Student: The target is a CBM6 domain-containing protein from Melissococcus plutonius: MQLGADQAYGGSVYQEIQLPKGKYHFCLDKNSLGDLDIAKVIIQDGKRKTYEFSLKEKTNGWQTKEWKDIEITSGKAKIGLYVKSKTGGHYLKIDNLSLTKQTDE

The starting minibinder is: GRLRHDRWVLQADKDGTVRQRPHNASIDLDADGSAEISAEEDASDAADAETQIVLELAGVVRRFRQTIRDGRLSVREL

A model of the two together, with the target as the first chain:
């Protein structure tokens, strides 16, 4: 998955998924050369809590990022990627995104 | 300048895991058209569902319907 342009740009993509209530582990692989003004994933629990995960860090190739203890109480999650760059040639690449229910106790 | 977006298709598996699809149709915004994203794929690990994918690039919003039914996933622009 890639977002970018050879000029200044802003973009987002999101999708709402129905999923069981519970505590979740969020993972993705990212590859970024940096210099993005906005680079983040947002996970929103229905119309309730919003979780924001920065992806602005430069990486040397592909790196796995993970976040734990994401609570879904509404039975649905809106998952979105948000990117903005004031200059061209700055791409964000994402792969292997997953949101996995953590094992109960 | 050319804007690029590809592979943002998520699904909920029957075990409750949300996963990104590895081989989804791409959207090329420089193509000018409302090309139907015809991504009919095997999704036997996914629960039946219907959802929208909402893409915004350079102030232009595009909406797609994702349907998973009987182990098959499809995506098409609305």
């Amino acid at each position: 998955m890639q977002l970018g342009a050879d000029q200044a740009y802003g973009g987002s993509v999101y999708q709402e998924i129905q999923l069981p209530k519970g505590k979740y582990h969020f993972c993705l692989d990212k590859n970024s050369l940096g210099d993005l003004d906005i680079a983040k994933v947002i996970i929103q629990d229905g119309k309730r809590k919003t979780y924001e995960f920065s992806l602005k860090e430069k990486t040397n190739g592909w790196q796995t990022k993970e976040w734990k203890d994401i609570e879904i109480t509404s039975g649905k999650a809106k998952i979105g990627l948000y990117v903005k760059s004031k200059t061209g040639g700055h791409y964000l690449k994402i792969d292997n995104l997953s949101l996995t229910k953590q094992t109960d106790e | 300048g050319r804007l690029r977006h590809d592979r943002w298709v998520l699904q909920a598996d029957k075990d409750g895991t949300v996963r990104q699809r590895p081989h989804n149709a791409s959207i090329d915004l420089d193509a000018d058209g409302s090309a139907e994203i015809s991504a009919e794929e095997d999704a036997s690990d996914a629960a039946d569902a219907e959802t929208q994918i909402v893409l915004e690039l350079a102030g232009v919003v595009r909406r797609f319907r994702q349907t998973i039914r009987d182990g098959r996933l499809s995506v098409r622009e609305l």

Tutor: Every structure and binding change here is a computed prediction, not an observation.

Student: The first trial is H5W+W8F+L55Q. Binder H5 touches target M1, L3 and V13; W8 touches target M1, V13, I79, G80, L81 and L97; L55 touches target V13. Does it help, hurt or do neither?

Tutor: Neither, by prediction, so the parent sequence stays. W5 adds target G11 and S12, F8 keeps only M1 and V13, and Q55 leaves V13. Gains may offset losses.

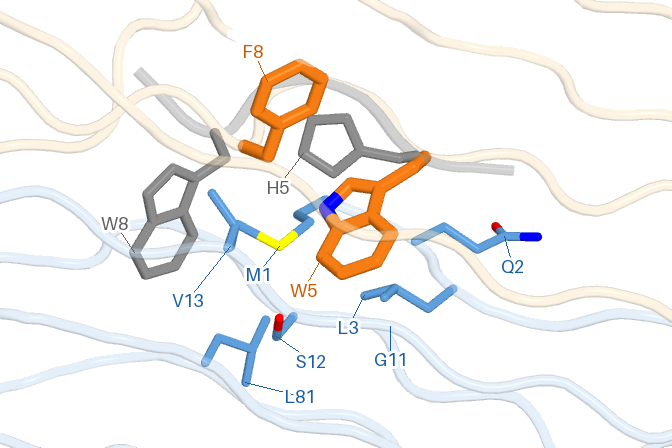
W8F and H5W near target M1, L3 and V13, with old side chains gray, new ones orange and target residues blue. Only one of the repeated predictions is pictured each time, with dashes for its possible hydrogen bonds; the text follows the consensus of the predictions, so the two can differ.

Student: In R4M+D6S+V18M, R4 and D6 start out hydrogen-bonded to the backbone of target G4 and Q2, while V18 contacts target I17 and L99. Does the hold weaken?

Tutor: Yes, the predicted hold is reduced. M18 keeps its contacts, but M4 and S6 lose those bonds, probably loosening the binder's first strand.

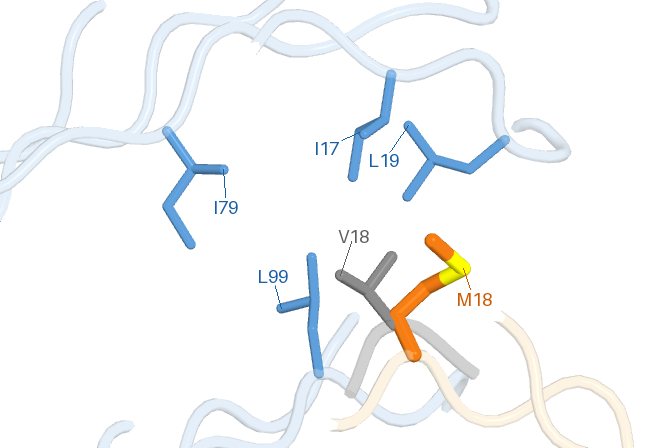
V18M near target I17, I79 and L99.

Student: Might A12H+G16S+I53V bind more poorly? A12 and G16 only graze the target, and I53 rests against target Q15.

Tutor: Yes, poorer binding is expected. H12 reaches target L19 and P20, and V53 keeps Q15. Elsewhere, binder Q20 loses its bond to target N96 and binder L57 leaves target L3, which may outweigh the gain.

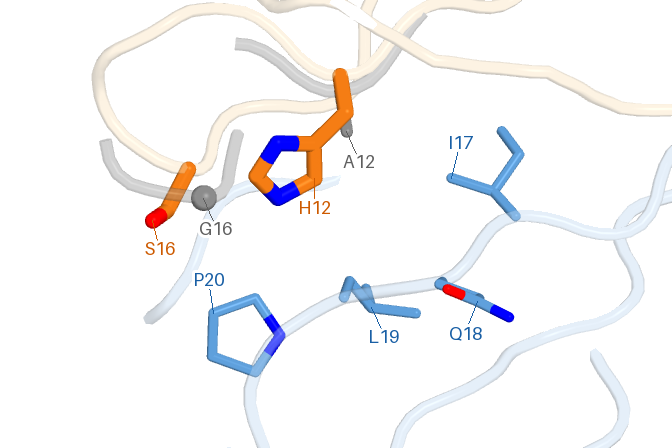
G16S and A12H near target I17, Q18, L19 and P20.

Student: How do you rate H5F+V54R+L55Q? H5 and L55 both touch target V13, and V54 pairs its backbone with target Y14.

Tutor: It hurts greatly in the prediction, leaving no reliable binding pose. The first trial tolerates Q55 and an aromatic at 5, so V54R is a suspect, though untested alone.

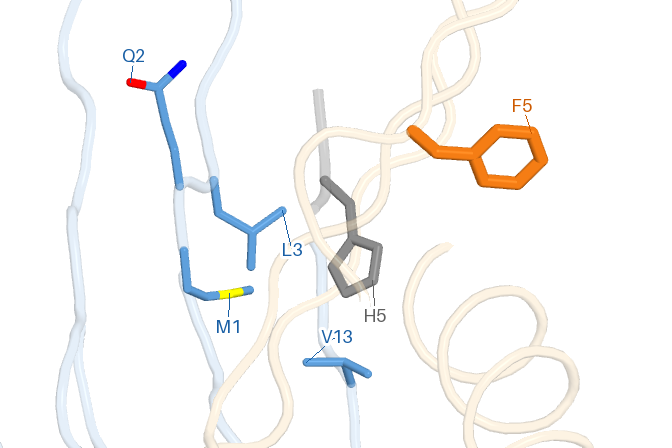
H5F laid onto the earlier pose, near target M1, L3 and V13.

Student: With R2E+L3R, R2 initially skims target G4 to D6, and binder L3 touches target A5. Is the grip reduced?

Tutor: No, the modelled grip is about the same, and the parent sequence stays. E2 has no stable contact, R3 brushes target D95 and N96, and the first strand loses its bonds to target G4 and Q2. The contacts don't explain why this costs so little.

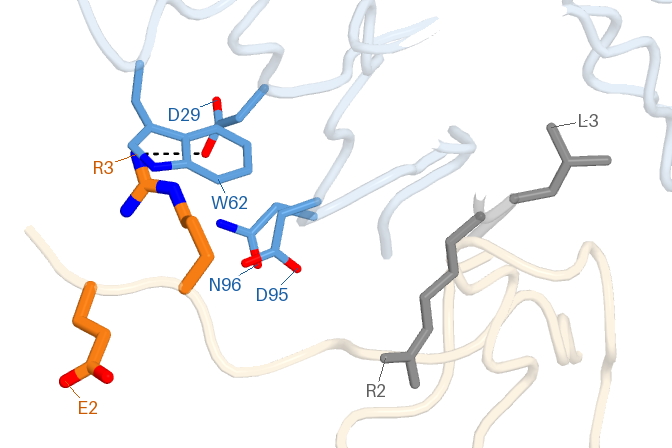
L3R and R2E near target D95 and N96, with the old binder laid onto the new pose.

Student: Should R19T+E56L+A58I bind less well? R19 grazes target L97 and S98; E56 and A58 pair backbones with target S12 and G10.

Tutor: Yes, far poorer binding is expected, with no dependable pose. Bulkier hydrophobic groups might disturb the strand pairing, but no single replacement can be blamed.

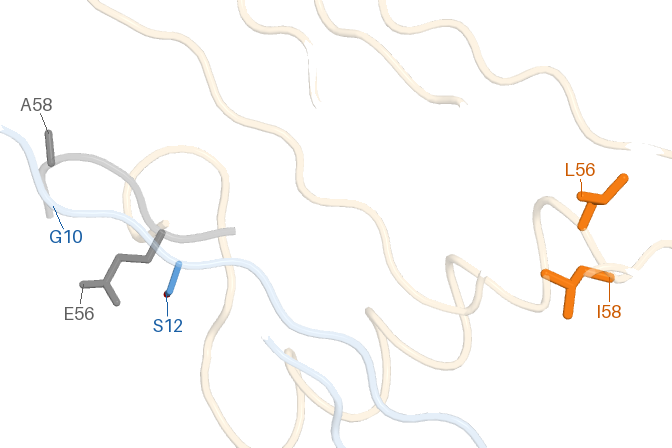
E56L and A58I laid onto the earlier pose, near target G10 and S12.

Student: Rate L55V+E56D, where L55 touches target V13 and E56 pairs with target S12.

Tutor: Neutral as predicted, leaving the parent sequence unchanged. Both contacts survive, plausibly because valine stays hydrophobic and backbone pairing needs no long side chain.

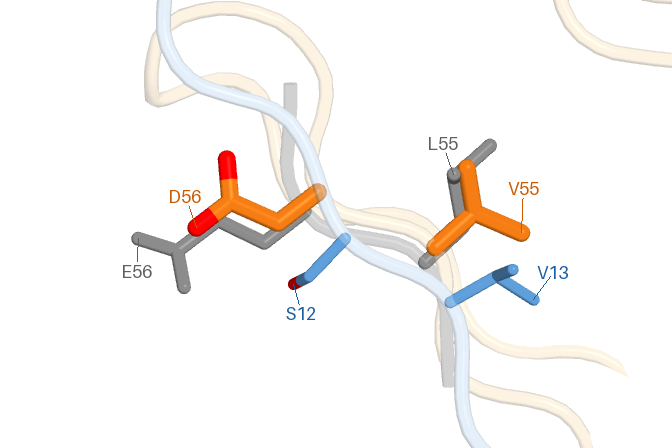
E56D and L55V near target S12 and V13.

Student: Does I53M+L55E+L57T loosen the hold? The old residues touch target Q15, V13 and L3, respectively.

Tutor: Yes, the predicted hold drops sharply, and no trustworthy pose emerges. These alternating positions share one face of a strand, and making it more polar, with a charge beside target V13, probably spoils its packing.

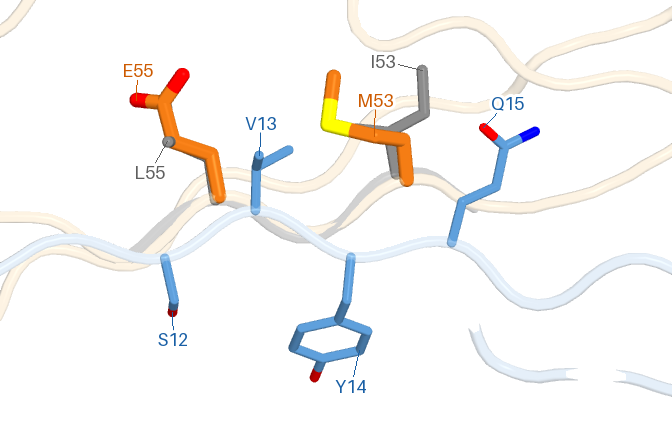
I53M and L55E near target V13, Y14 and Q15.

Student: Might D6E+Q52E bind worse? D6 bonds to the backbone of target Q2, and Q52 lightly touches target Y14 to E16.

Tutor: No, it should bind better, and it becomes the parent sequence. E6 pairs backbones with target Q2 and lies against it. The binder's other pairing strand slips two residues: E52 now pairs with target Y14, V54 with S12 and E56 with G10, while I53 meets V13. This register may fit better, though neither replacement is isolated.

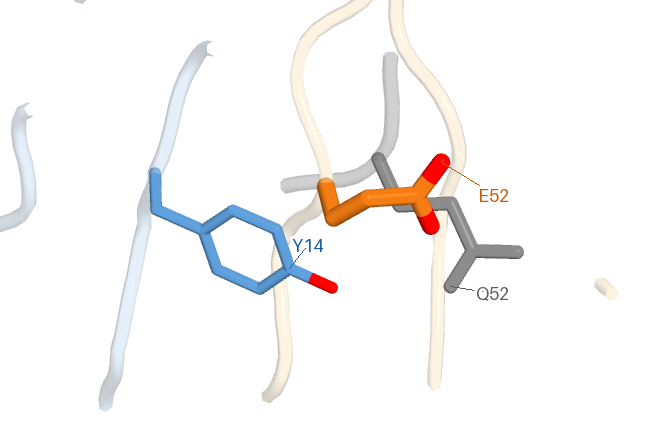
Q52E near target Y14, with the old binder laid onto the new pose.

Student: What is your rating of W8S+Q20E+I53Y? W8 now touches target V13, I79, G80, L81 and L97; Q20 contacts target D95, N96 and L97; I53 touches target V13.

Tutor: It hurts badly in the model. Y53 keeps V13, but S8 abandons the hydrophobic patch, and E20, though still hydrogen-bonded, puts negative charge near target D95. Lost packing and repulsion probably both contribute.

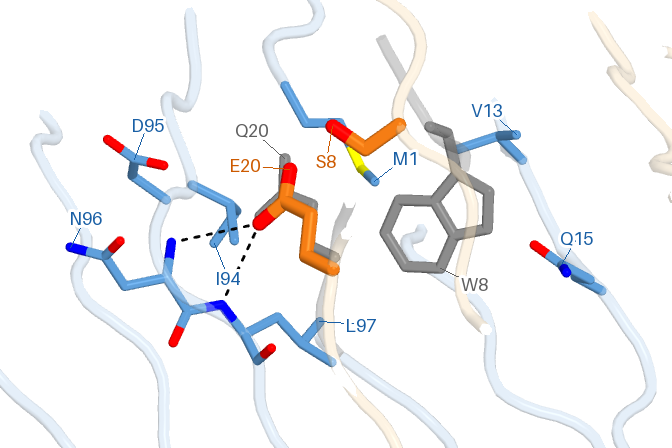
Q20E and W8S near target V13, D95, N96 and L97.

Student: Does R2K+L3F+I53V reduce the hold? R2 bonds through its backbone to target D6, binder L3 touches target A5 and Y9, and I53 meets target V13.

Tutor: Yes, a weaker hold is predicted. Those contacts persist, and F3 adds target L3 and G10, so the contacts don't explain it. I53V appears in an earlier losing trial too, but never alone.

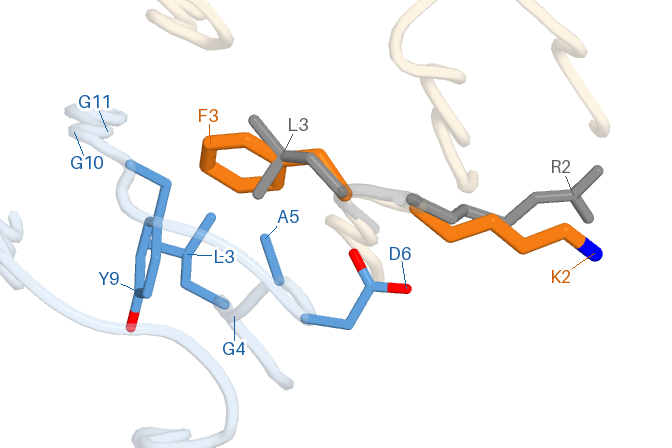
L3F and R2K near target L3, A5, D6 and Y9.

Student: Would you expect poorer binding from W8K+R19V+E56A? W8 covers the target's hydrophobic patch, R19 skims target L97 and S98, and E56 pairs with target G10.

Tutor: Yes, much poorer binding is expected. V19 and A56 keep their contacts, while K8 leaves the patch for a salt bridge with target D95. That charge pair apparently cannot replace the ring's packing.

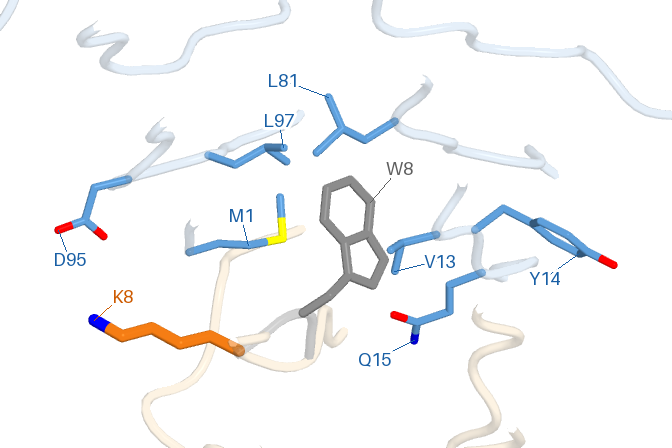
W8K near target V13, L81, D95 and L97.

Student: Is L10I+A31L helpful, harmful or neutral? L10 touches target Q15, I17, I79 and L97, and A31 grazes target Q7.

Tutor: Harmful, by prediction. L31 settles against Q7, but binder G1 and R2 lose their bonds to target Q7 and D6, perhaps through crowding. I10 also stops packing against Q15, though it keeps its backbone bond there.

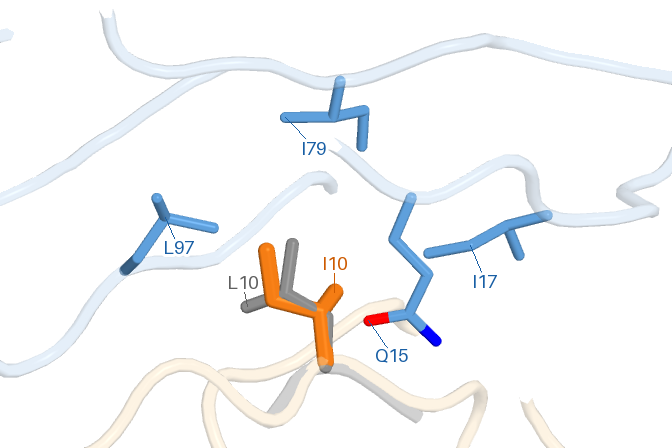
L10I near target Q15, I17, I79 and L97.

Student: Does R2F+E6N+W8F weaken the grip? R2 bonds to target D6, E6 pairs with target Q2, and W8 lies on the patch around target V13.

Tutor: Yes, the computed grip is far weaker. The pose shifts: F2 moves to target A5, N6 to M1, and F8 loses L81 and L97. Since the first trial tolerates F8, the displaced first strand may matter more.

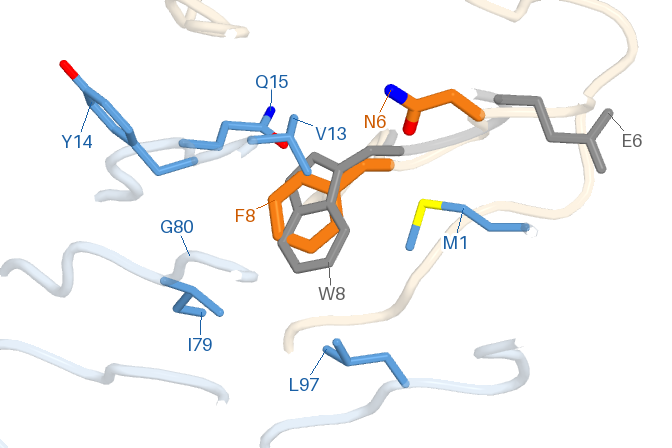
W8F and E6N near target M1, V13 and I79.

Student: Might R2G+H5L+V54E bind more poorly? R2 bonds to target D6, H5 touches target L3, and V54 pairs with target S12.

Tutor: No, it should bind better, and it is the new parent sequence. G2 and E54 keep the backbone bonds, while L5 spans target L3 and V13, which plausibly suit its hydrophobic side chain. Binder W8 loses target I79, G80 and L81, so those contacts seem dispensable here.

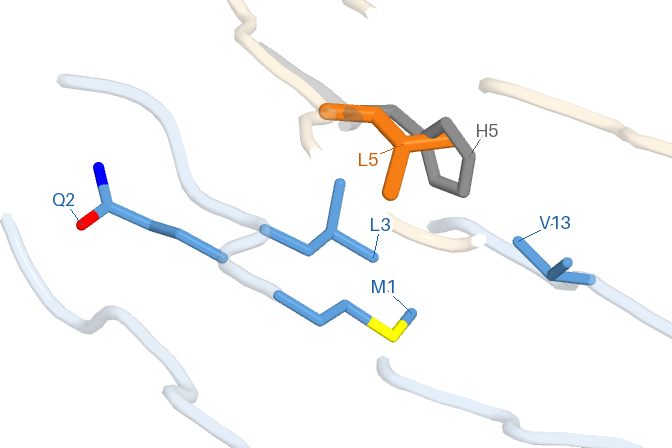
H5L near target L3 and V13.

Student: How does L3N+T51Q+E52N rate? Binder L3 touches target L3, A5 and Y9, T51 bonds to target Q15, and E52 pairs with target Y14.

Tutor: It hurts predicted binding. Q51 and N52 keep their partners, while N3 trades target L3 for a hydrogen bond to G10. That may be a poor exchange in this pose, and binder Q20 also loses contact with target D95.

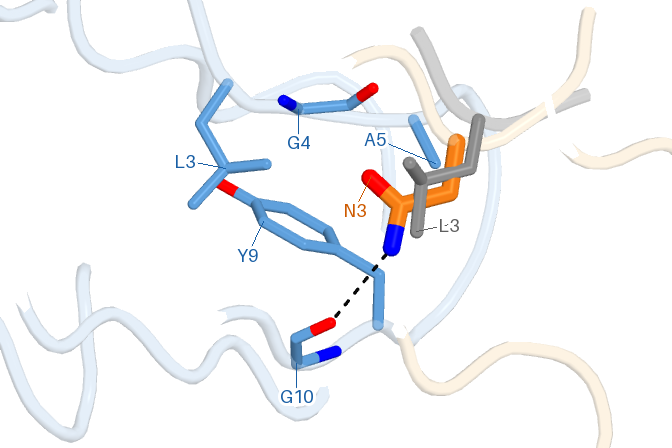
L3N near target L3, A5, Y9 and G10.

Student: Does A47L+A49S+L57Y reduce the hold? A47 has no lasting contact, A49 brushes target Q15, and L57 touches target Q7.

Tutor: No, the predicted hold becomes firmer, and these replacements are kept. Y57 lies against target A5 and Q7 and hydrogen-bonds to D6 and Q7. A ring with a hydroxyl suits this polar loop and probably drives the gain, since L47 and S49 add no contacts.

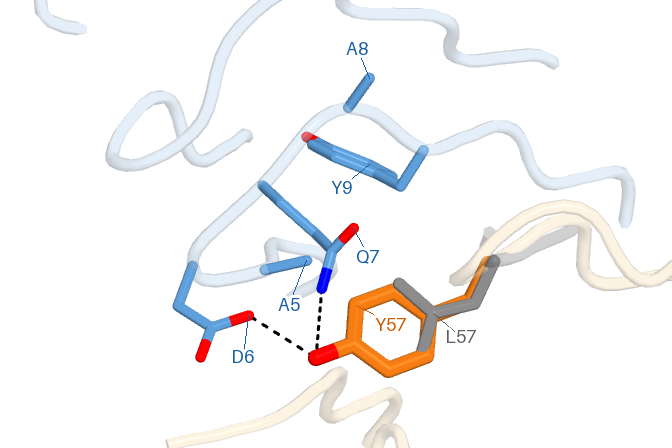
L57Y near target A5, D6 and Q7.

Student: Which design is best overall?

Tutor: That one, predicted to bind far better than the start. It carries R2G+H5L+D6E+A47L+A49S+Q52E+V54E+L57Y: GGLRLERWVLQADKDGTVRQRPHNASIDLDADGSAEISAEEDASDALDSETEIELEYAGVVRRFRQTIRDGRLSVREL

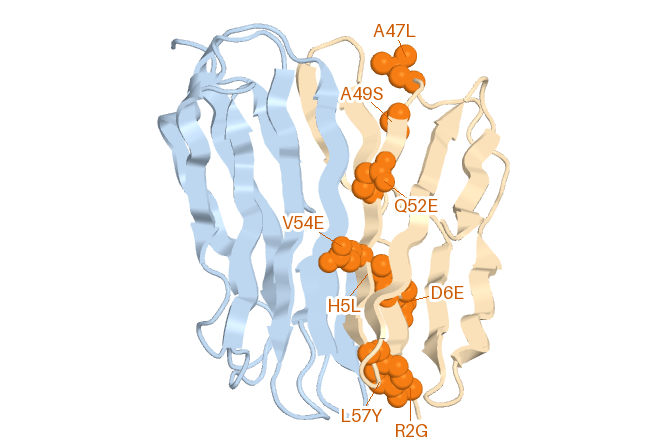
The final complex, with the target pale blue, the binder pale orange and side chains that differ from the start as orange spheres.

Student: What does this target want from a binder?

Tutor: The predictions favor backbone pairing along three stretches: binder 2, 4 and 6 with target D6, G4 and Q2; binder 52, 54 and 56 with target Y14, S12 and G10; and binder 18 and 20 with target L99 and L97. Glutamate suits binder 6, 52, 54 and 56.

They also favor hydrophobic side chains between these stretches: leucine at binder 3, 5 and 10, tryptophan at 8, valine at 18 and isoleucine at 53, covering target M1, L3, Y9, V13, I17 and L97. At the polar edges, they favor tyrosine at binder 57 for target D6 and Q7, threonine at 51 for Q15, and neutral glutamine at 20 beside D95.

They disfavor a small polar or charged residue at binder 8, negative charge near target D95, and a more polar face along binder 53 to 57. Because the replacements come in groups, each single-position preference remains an inference.